# Substitutions in a minibinder against an Hfq-related protein

The target is an Hfq-related domain-containing protein from Synechococcales.

Target sequence: MGSSPDRRSADLDTSQPGVRQIQAWIRAELPLSLQLSNGSNLSGRPLWIDPCFLAVEPEPGASPVLINRDAIVLLRSLA

Starting binder sequence: SEEEDEDEEEIKEEIEFIKDMIENFRKARRKLIKMYNAKKNSGGAGDEEVAAELERLKAMIEFLNNRINELERQLEELEAELS

Co-folded model of the target and the binder:
Amino acid sequence: MGSSPDRRSADLDTSQPGVRQIQAWIRAELPLSLQLSNGSNLSGRPLWIDPCFLAVEPEPGASPVLINRDAIVLLRSLA
Amino acid sequence: SEEEDEDEEEIKEEIEFIKDMIENFRKARRKLIKMYNAKKNSGGAGDEEVAAELERLKAMIEFLNNRINELERQLEELEAELS
Repeated sequence: MGSSPDRRSADLDTSQPGVRQIQAWIRAELPLSLQLSNGSNLSGRPLWIDPCFLAVEPEPGASPVLINRDAIVLLRSLA
Repeated sequence: SEEEDEDEEEIKEEIEFIKDMIENFRKARRKLIKMYNAKKNSGGAGDEEVAAELERLKAMIEFLNNRINELERQLEELEAELS
């Protein structure tokens, strides 16, 4: 597939305060706490955010977990 | 004009934010490449579970490459608007 998706990088609306806050947490490497819609809770350092997912490192050196952004009910910094 | 100066300032702010995003993606990519190389060098390359994990890491690295390339293209377009 080529490099011209119609849903584009504009689906990650960088003017949204939530997106900007998450980028700041990623830059600061701050651990986050996440409450998911299925009742699960997890924590870890955020690695990146894209239109569909937030990628989180649950333990140092562990493979990232991709979390559907629609499933996040609550997101907060632990530091 | 004042309106033109304000538009230019907004473009500069967007440029700085995109640069920050690119740096975040590059940092993530470096970490994933380290994980990939460590897992590949662990001596379990024929193991089905190891192979699946390597494929997941490779897919995530390629995704990050594509995101970085797109953001770099957007950055070039914004910088051209200032010239």

Every structure and effect on binding described here is a computed prediction, presumably a reasonable estimate, but not a measurement.

1. The binder substitutions E13D, M35L and R73K together increase predicted affinity. In the binder's first helix, D13 forms a salt bridge with target R20, where the longer E13 had no steady partner. L35 lies against target S63, whereas methionine met G61 and A62 in the same loop. Position 73, in the second helix, has no lasting contact either way. The new charge pair is a plausible contributor, though its effect is not isolated. This design becomes the template, the best so far and the base for further changes.

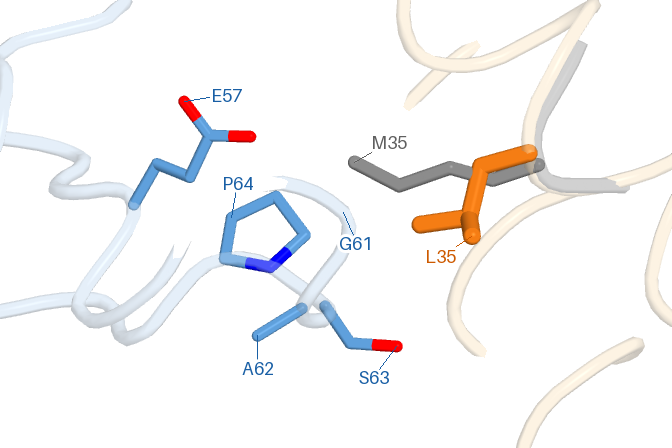
M35L beside target E57, G61, A62, S63 and P64, with the old side chain gray, the new one orange and target residues blue. Dashes in these pictures mark polar contacts in a single prediction; only those that persist from model to model count as bonds in the text.

2. With F17M, L32D and F63Y, predicted affinity decreases sharply. The binder can no longer be placed reliably, so only the old contacts offer clues. F17 rested on target T14, R20 and Q23, L32 on target W48 and P64, and F63 on target W48 and D50. Putting a charged aspartate against tryptophan and proline may be especially costly. The template is unchanged.

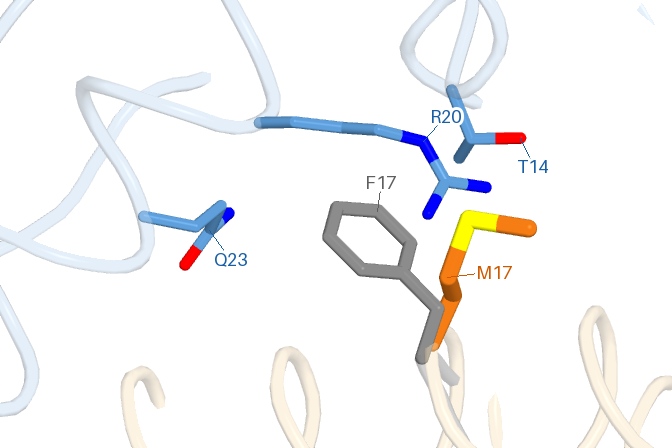
F17M, laid onto the template's pose, with target T14, R20 and Q23.

3. F63H alone comes out ahead in the prediction. This second-helix histidine keeps the phenylalanine's contacts with target strand residues W48 and D50 and adds a hydrogen bond to D50. Binder R67 also gains a salt bridge to that aspartate. A ring with a polar group appears to suit a patch that is both aromatic and acidic. H63 joins the template.

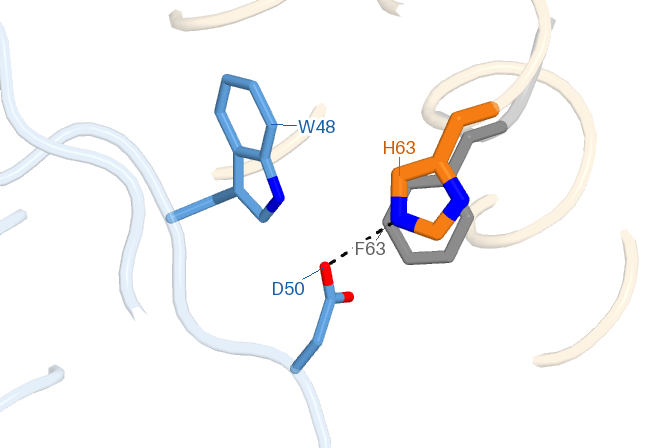
F63H with target W48 and D50.

4. K27Q, H63R and L78D are strongly disfavored by the calculation. No dependable complex emerges. Glutamine cannot keep the salt bridge from binder K27 to target E29, and arginine, although it could pair with target D50, removes the ring beside W48. Binder L78 only grazed target R7. Either of the first two losses could matter, and none of the substitutions is kept.

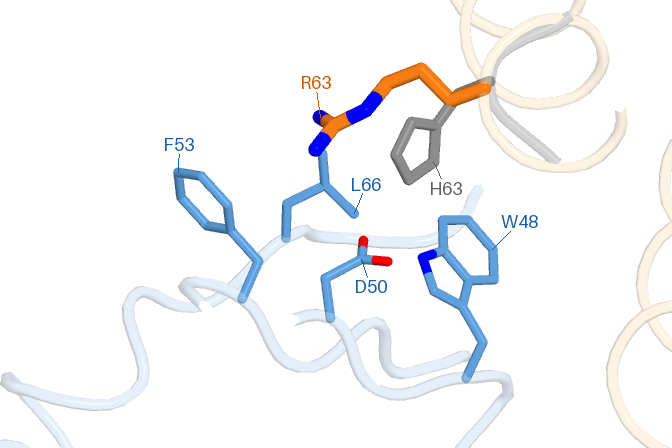
H63R, overlaid on the template's pose, with target W48, D50, F53 and L66.

5. F17L leaves predicted affinity about the same. The phenylalanine spanned target T14, R20 and Q23, while the smaller leucine meets only R20. The contacts do not explain why this narrower footprint carries no clear cost. The template retains F17.

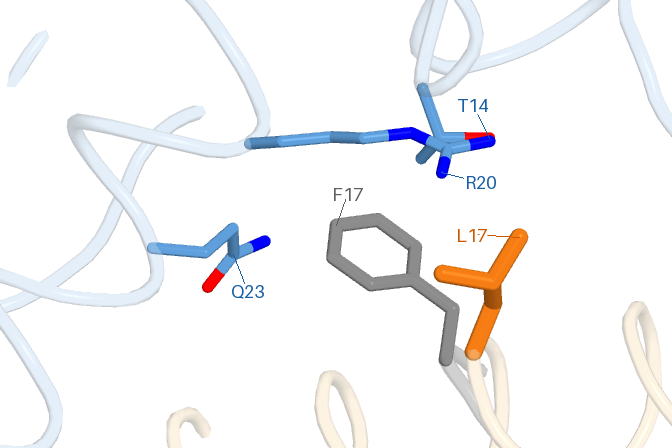
F17L with target T14, R20 and Q23.

6. The combination of F25H, R56Y and H63Y is predicted to strengthen binding. H25 stays against target W48. Where R56 had no steady partner, Y56 lies on target S63 and hydrogen bonds to the backbone of P64. Y63 preserves the contacts with target W48 and D50, including the hydrogen bond, and also reaches F53.

The first helix adjusts too: binder F17 gains target V19, binder D20 bonds to target Q23, and binder N24 moves a hydrogen bond from the backbone of target Q23 to that of L47. Both tyrosines offer a broad ring and a polar tip, which may explain the gain, but the credit cannot be divided. All three substitutions enter the template.

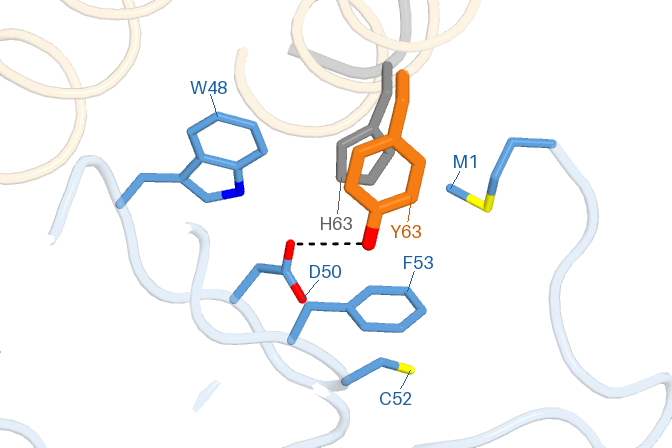
H63Y with target M1, W48, D50, C52 and F53.

7. A design carrying L32I, L57A and Y63F falls far behind in the prediction. Its position on the target is uncertain. Y63F removes the hydroxyl available to target D50, L32I changes the branching beside target P64, and L57A shortens a residue that brushed target S63 and P64. Earlier designs docked with F63, so the missing hydroxyl is probably not the whole explanation. The template stands.

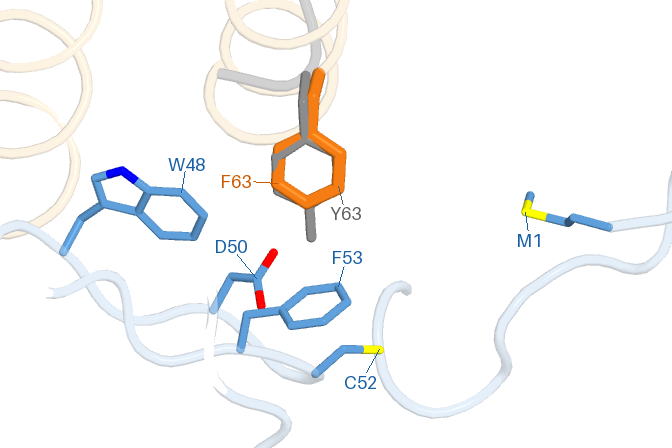
Y63F with target M1, W48, D50, C52 and F53.

8. K27W, L32F and Q74L greatly decrease predicted affinity. The calculation finds no convincing arrangement of the pair. In the template, L32 sits against target P64, while K27 only skims target E29, and Q74 does the same at target D11 and L12. The bulky new rings on the first helix might crowd the interface, though this remains a guess. The design is set aside.

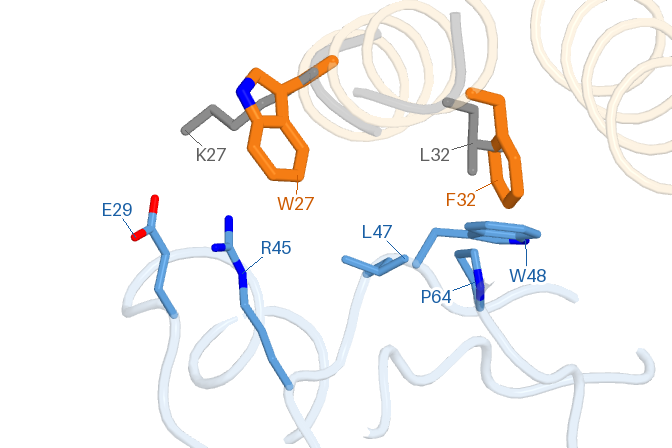
L32F and K27W with target E29, R45, L47, W48 and P64.

9. Together, F17H, Y63N, L64M and Q74R are predicted to weaken binding. H17 makes hydrogen bonds to target R20 and Q23 but gives up T14 and V19. The short N63 holds none of the tyrosine's contacts with target W48, D50 and F53. M64 still meets target W48, and R74 finds no steady partner. The new polar bonds apparently fail to repay the lost packing, and the template stays as it is.

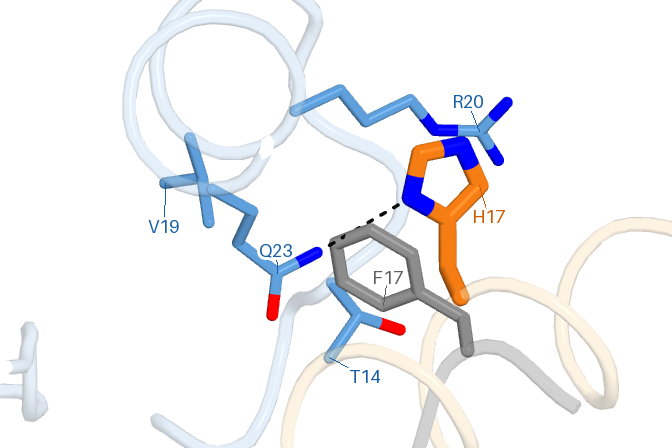
F17H with target T14, V19, R20 and Q23.

10. Y36W makes no appreciable difference to predicted affinity. Neither aromatic residue at this first-helix position stays in contact with the target, so the larger ring presumably has nothing extra to cover. Y36 remains.

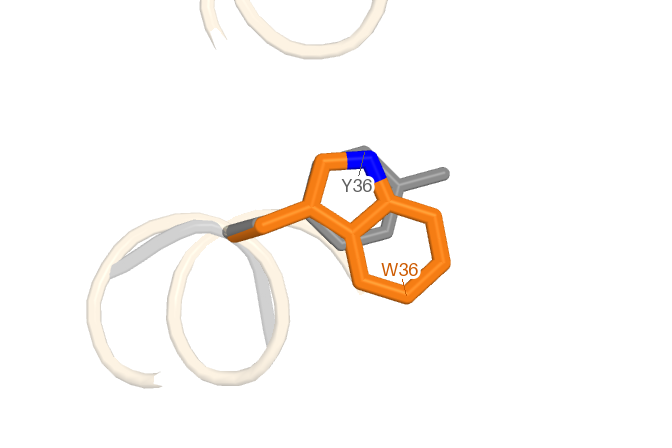
Y36W, with no target residue near enough to be drawn.

11. D20L, A28I and A59V come out far behind in the prediction. No trustworthy binding geometry is found. Leucine cannot reproduce the hydrogen bond from binder D20 to target Q23, and isoleucine may be too large where binder A28 fits against target W48. Binder A59 had no regular contact, making it a less obvious suspect. All three substitutions are dropped.

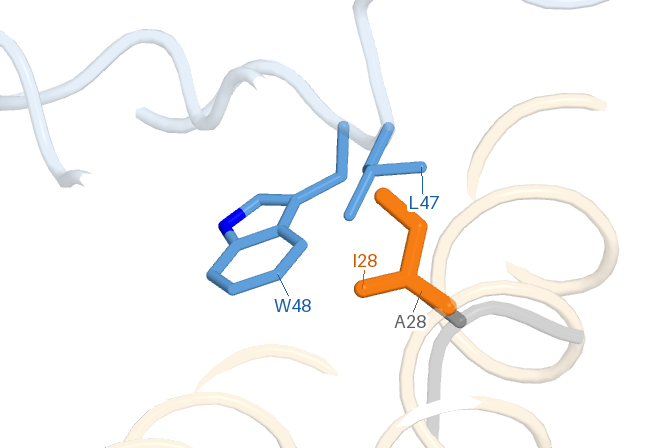
A28I, placed on the template's pose, with target L47 and W48.

12. With D20M, L32F and Y63R, predicted affinity decreases steeply. The binder's placement is again unresolved. The changes remove the aspartate that bonds to target Q23, enlarge the residue beside target P64, and take away the ring that meets target W48, D50 and F53. Both F32 and R63 appeared in earlier disfavored designs, but neither has been tested alone. The template is retained.

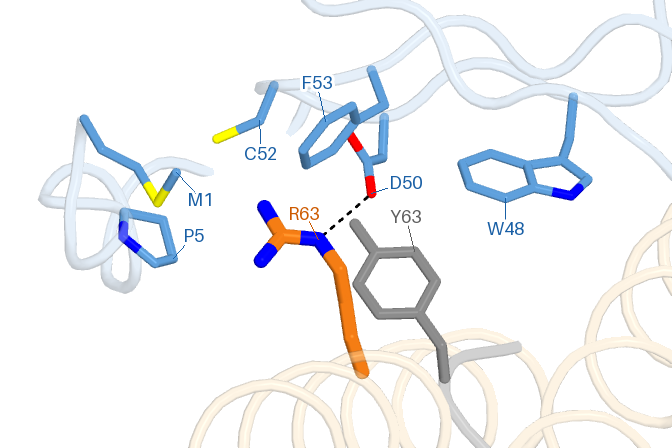
Y63R with target M1, P5, W48, D50, C52 and F53.

13. The single substitution E14D is predicted to weaken binding greatly. In the first helix, E14 hydrogen bonds to target T14, whereas D14, one methylene shorter, pairs with target R20 instead. Binder N24 also loses its hydrogen bonds to target Q23 and the L47 backbone. Reach seems to matter here even when charge is conserved, and a new salt bridge need not mean a net gain. E14 stays.

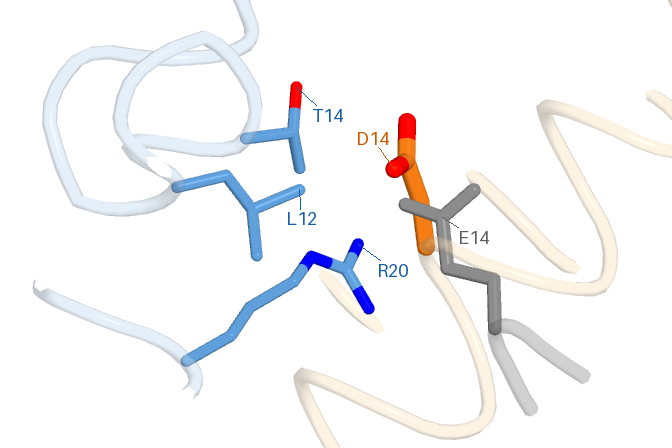
E14D with target L12, T14 and R20.

14. M21F, Y63M and R67K are heavily disfavored by the calculation. F21 keeps the methionine's contacts with target L12 and Q23 and adds I49. On the second helix, however, M63 touches only target W48, and K67 loses the arginine's contacts with target D50 and P51. Letting go of the D50 region probably outweighs any benefit at position 21. Nothing is carried forward.

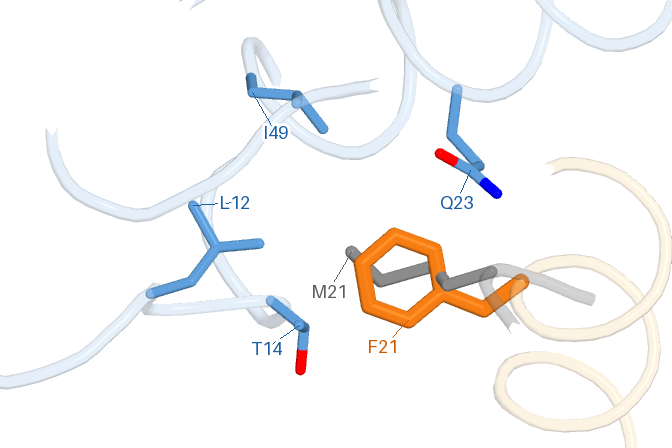
M21F with target L12, T14, Q23 and I49.

15. Combining D13N, F17Q and L57K produces a large decrease in predicted affinity. The resulting complex is too uncertain to interpret. In the template, D13 pairs with target R20, and F17 covers target T14, V19, R20 and Q23, so this design removes a charge and a ring from the same patch. It also puts a charge where L57 lightly met target S63 and P64. The template is kept.

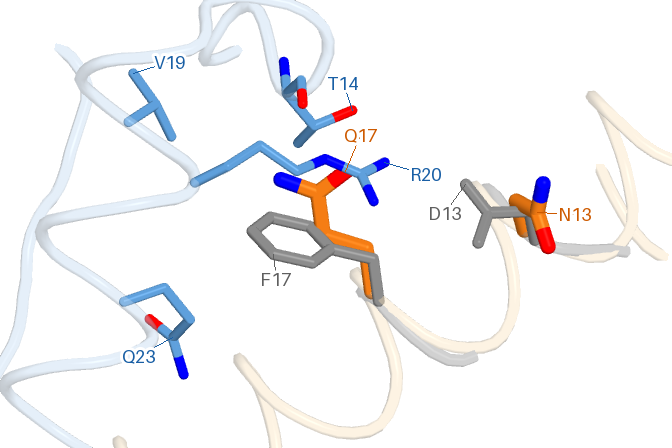
F17Q and D13N, laid onto the template's pose, with target T14, V19, R20 and Q23.

16. E77R finishes about level with the template in the prediction. Near the end of the second helix, arginine forms a salt bridge to target D11 where glutamate had no steady contact, and binder L32 gains target W48. A peripheral charge pair may be worth little because water competes for both partners. The substitution is not adopted.

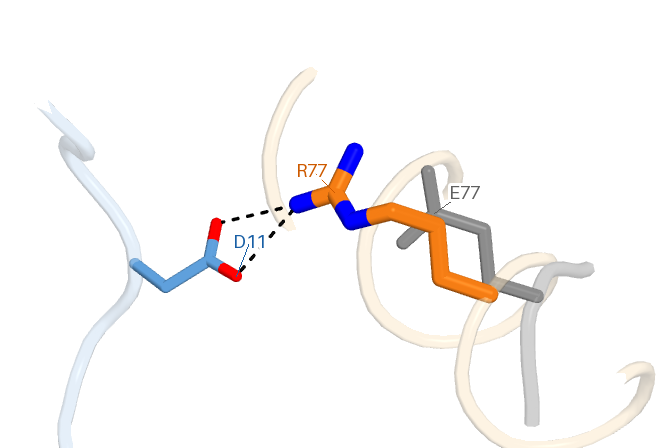
E77R with target D11.

17. F17L, now made on the template from design 6, sharply decreases predicted affinity. Leucine keeps target T14 but loses V19, R20 and Q23. Also gone are the salt bridge from binder D13 to target R20, the contact of binder M21 with target L12, and the bond from binder N24 to the backbone of target L47. The same substitution was neutral in design 5, which suggests that its cost depends on how the rest of the binder sits. F17 is retained.

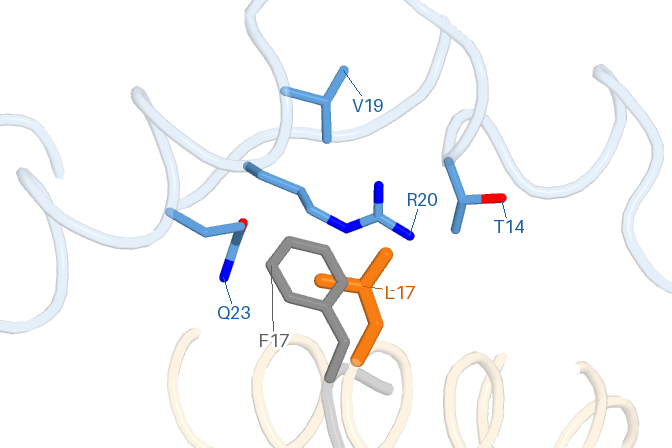
F17L with target T14, V19, R20 and Q23.

18. D20Q on its own comes out far behind in the prediction. Glutamine hydrogen bonds to target R27 in place of Q23, while binder M21 loses target L12 and binder Y63 loses target F53. A short, acidic side chain may seat the binder better against this arginine-bearing target helix than a longer, neutral one. The template keeps D20.

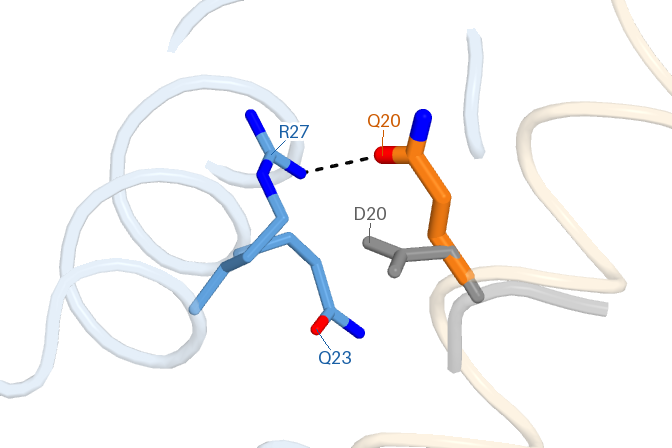
D20Q with target Q23 and R27.

19. F17L, M21L, M60I and E70D together are favored by the calculation. L17 now rests on target V19 and R20, and L21 keeps target Q23 but leaves L12. I60 holds target W48 and L66 while releasing P64, and D70 loses a marginal contact with target A10. Binder D20 engages target Q23 and R27 more fully, and binder A28 regains target L47, although the binder's D13 salt bridge and N24 hydrogen bonds disappear.

These mixed changes do not clearly explain the gain. Position 21 lies one helical turn from 17, so the two leucines may fit together in a way that L17 and M21 do not. All four substitutions are carried forward.

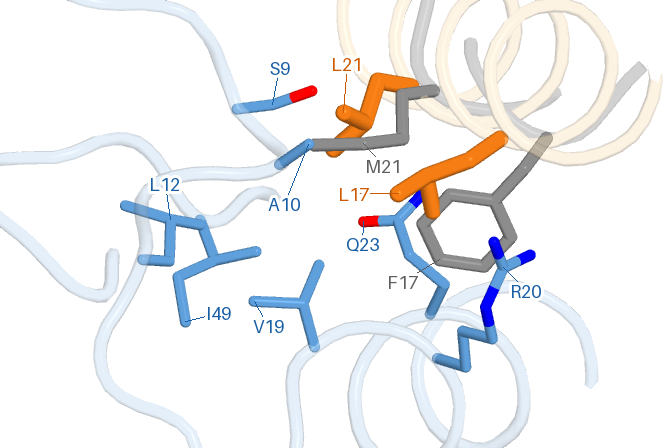
F17L and M21L with target S9, A10, L12, V19, R20, Q23 and I49.

Design 19 is the best overall, with a confidently modelled interface and predicted affinity far above that of the starting binder. It carries E13D, F17L, M21L, F25H, M35L, R56Y, M60I, F63Y, E70D and R73K.

Final binder sequence: SEEEDEDEEEIKDEIELIKDLIENHRKARRKLIKLYNAKKNSGGAGDEEVAAELEYLKAIIEYLNNRINDLEKQLEELEAELS

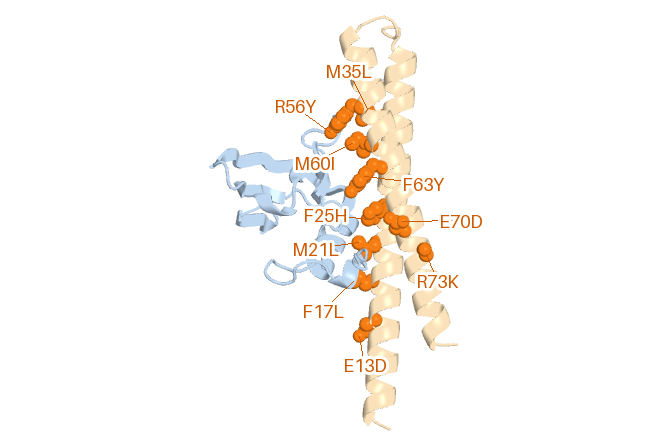
The whole final complex, with the target pale blue, the binder pale orange and side chains that differ from the start as orange spheres.

The predictions favor a binder that surrounds target W48 from both helices, here with H25, a small A28, Y63 and the aliphatic I60 and L64. At binder position 63 they favor a ring that can also hydrogen bond to target D50. Histidine shows this in isolation, and tyrosine extends the contact to target F53. Along the target's S63 and P64 loop, the favored design uses leucines at 32 and 57, with hydrogen bonds from E53 and Y56.

Facing the target's T14 and its helix from V19 to R27, the predictions favor glutamate at binder position 14, aspartate at 20, and hydrophobic residues at 17 and 21, with the choice at 17 depending on the rest of the design. Binder K27 and K31 complement target E29 and E57.

The clearest changes to avoid are E14D and D20Q, each strongly disfavored alone. Replacing L32, enlarging A28 and removing the ring at 63 also look risky, although that evidence comes only from combined substitutions. A larger ring at 36 or an outlying salt bridge from 77 brings no predicted benefit.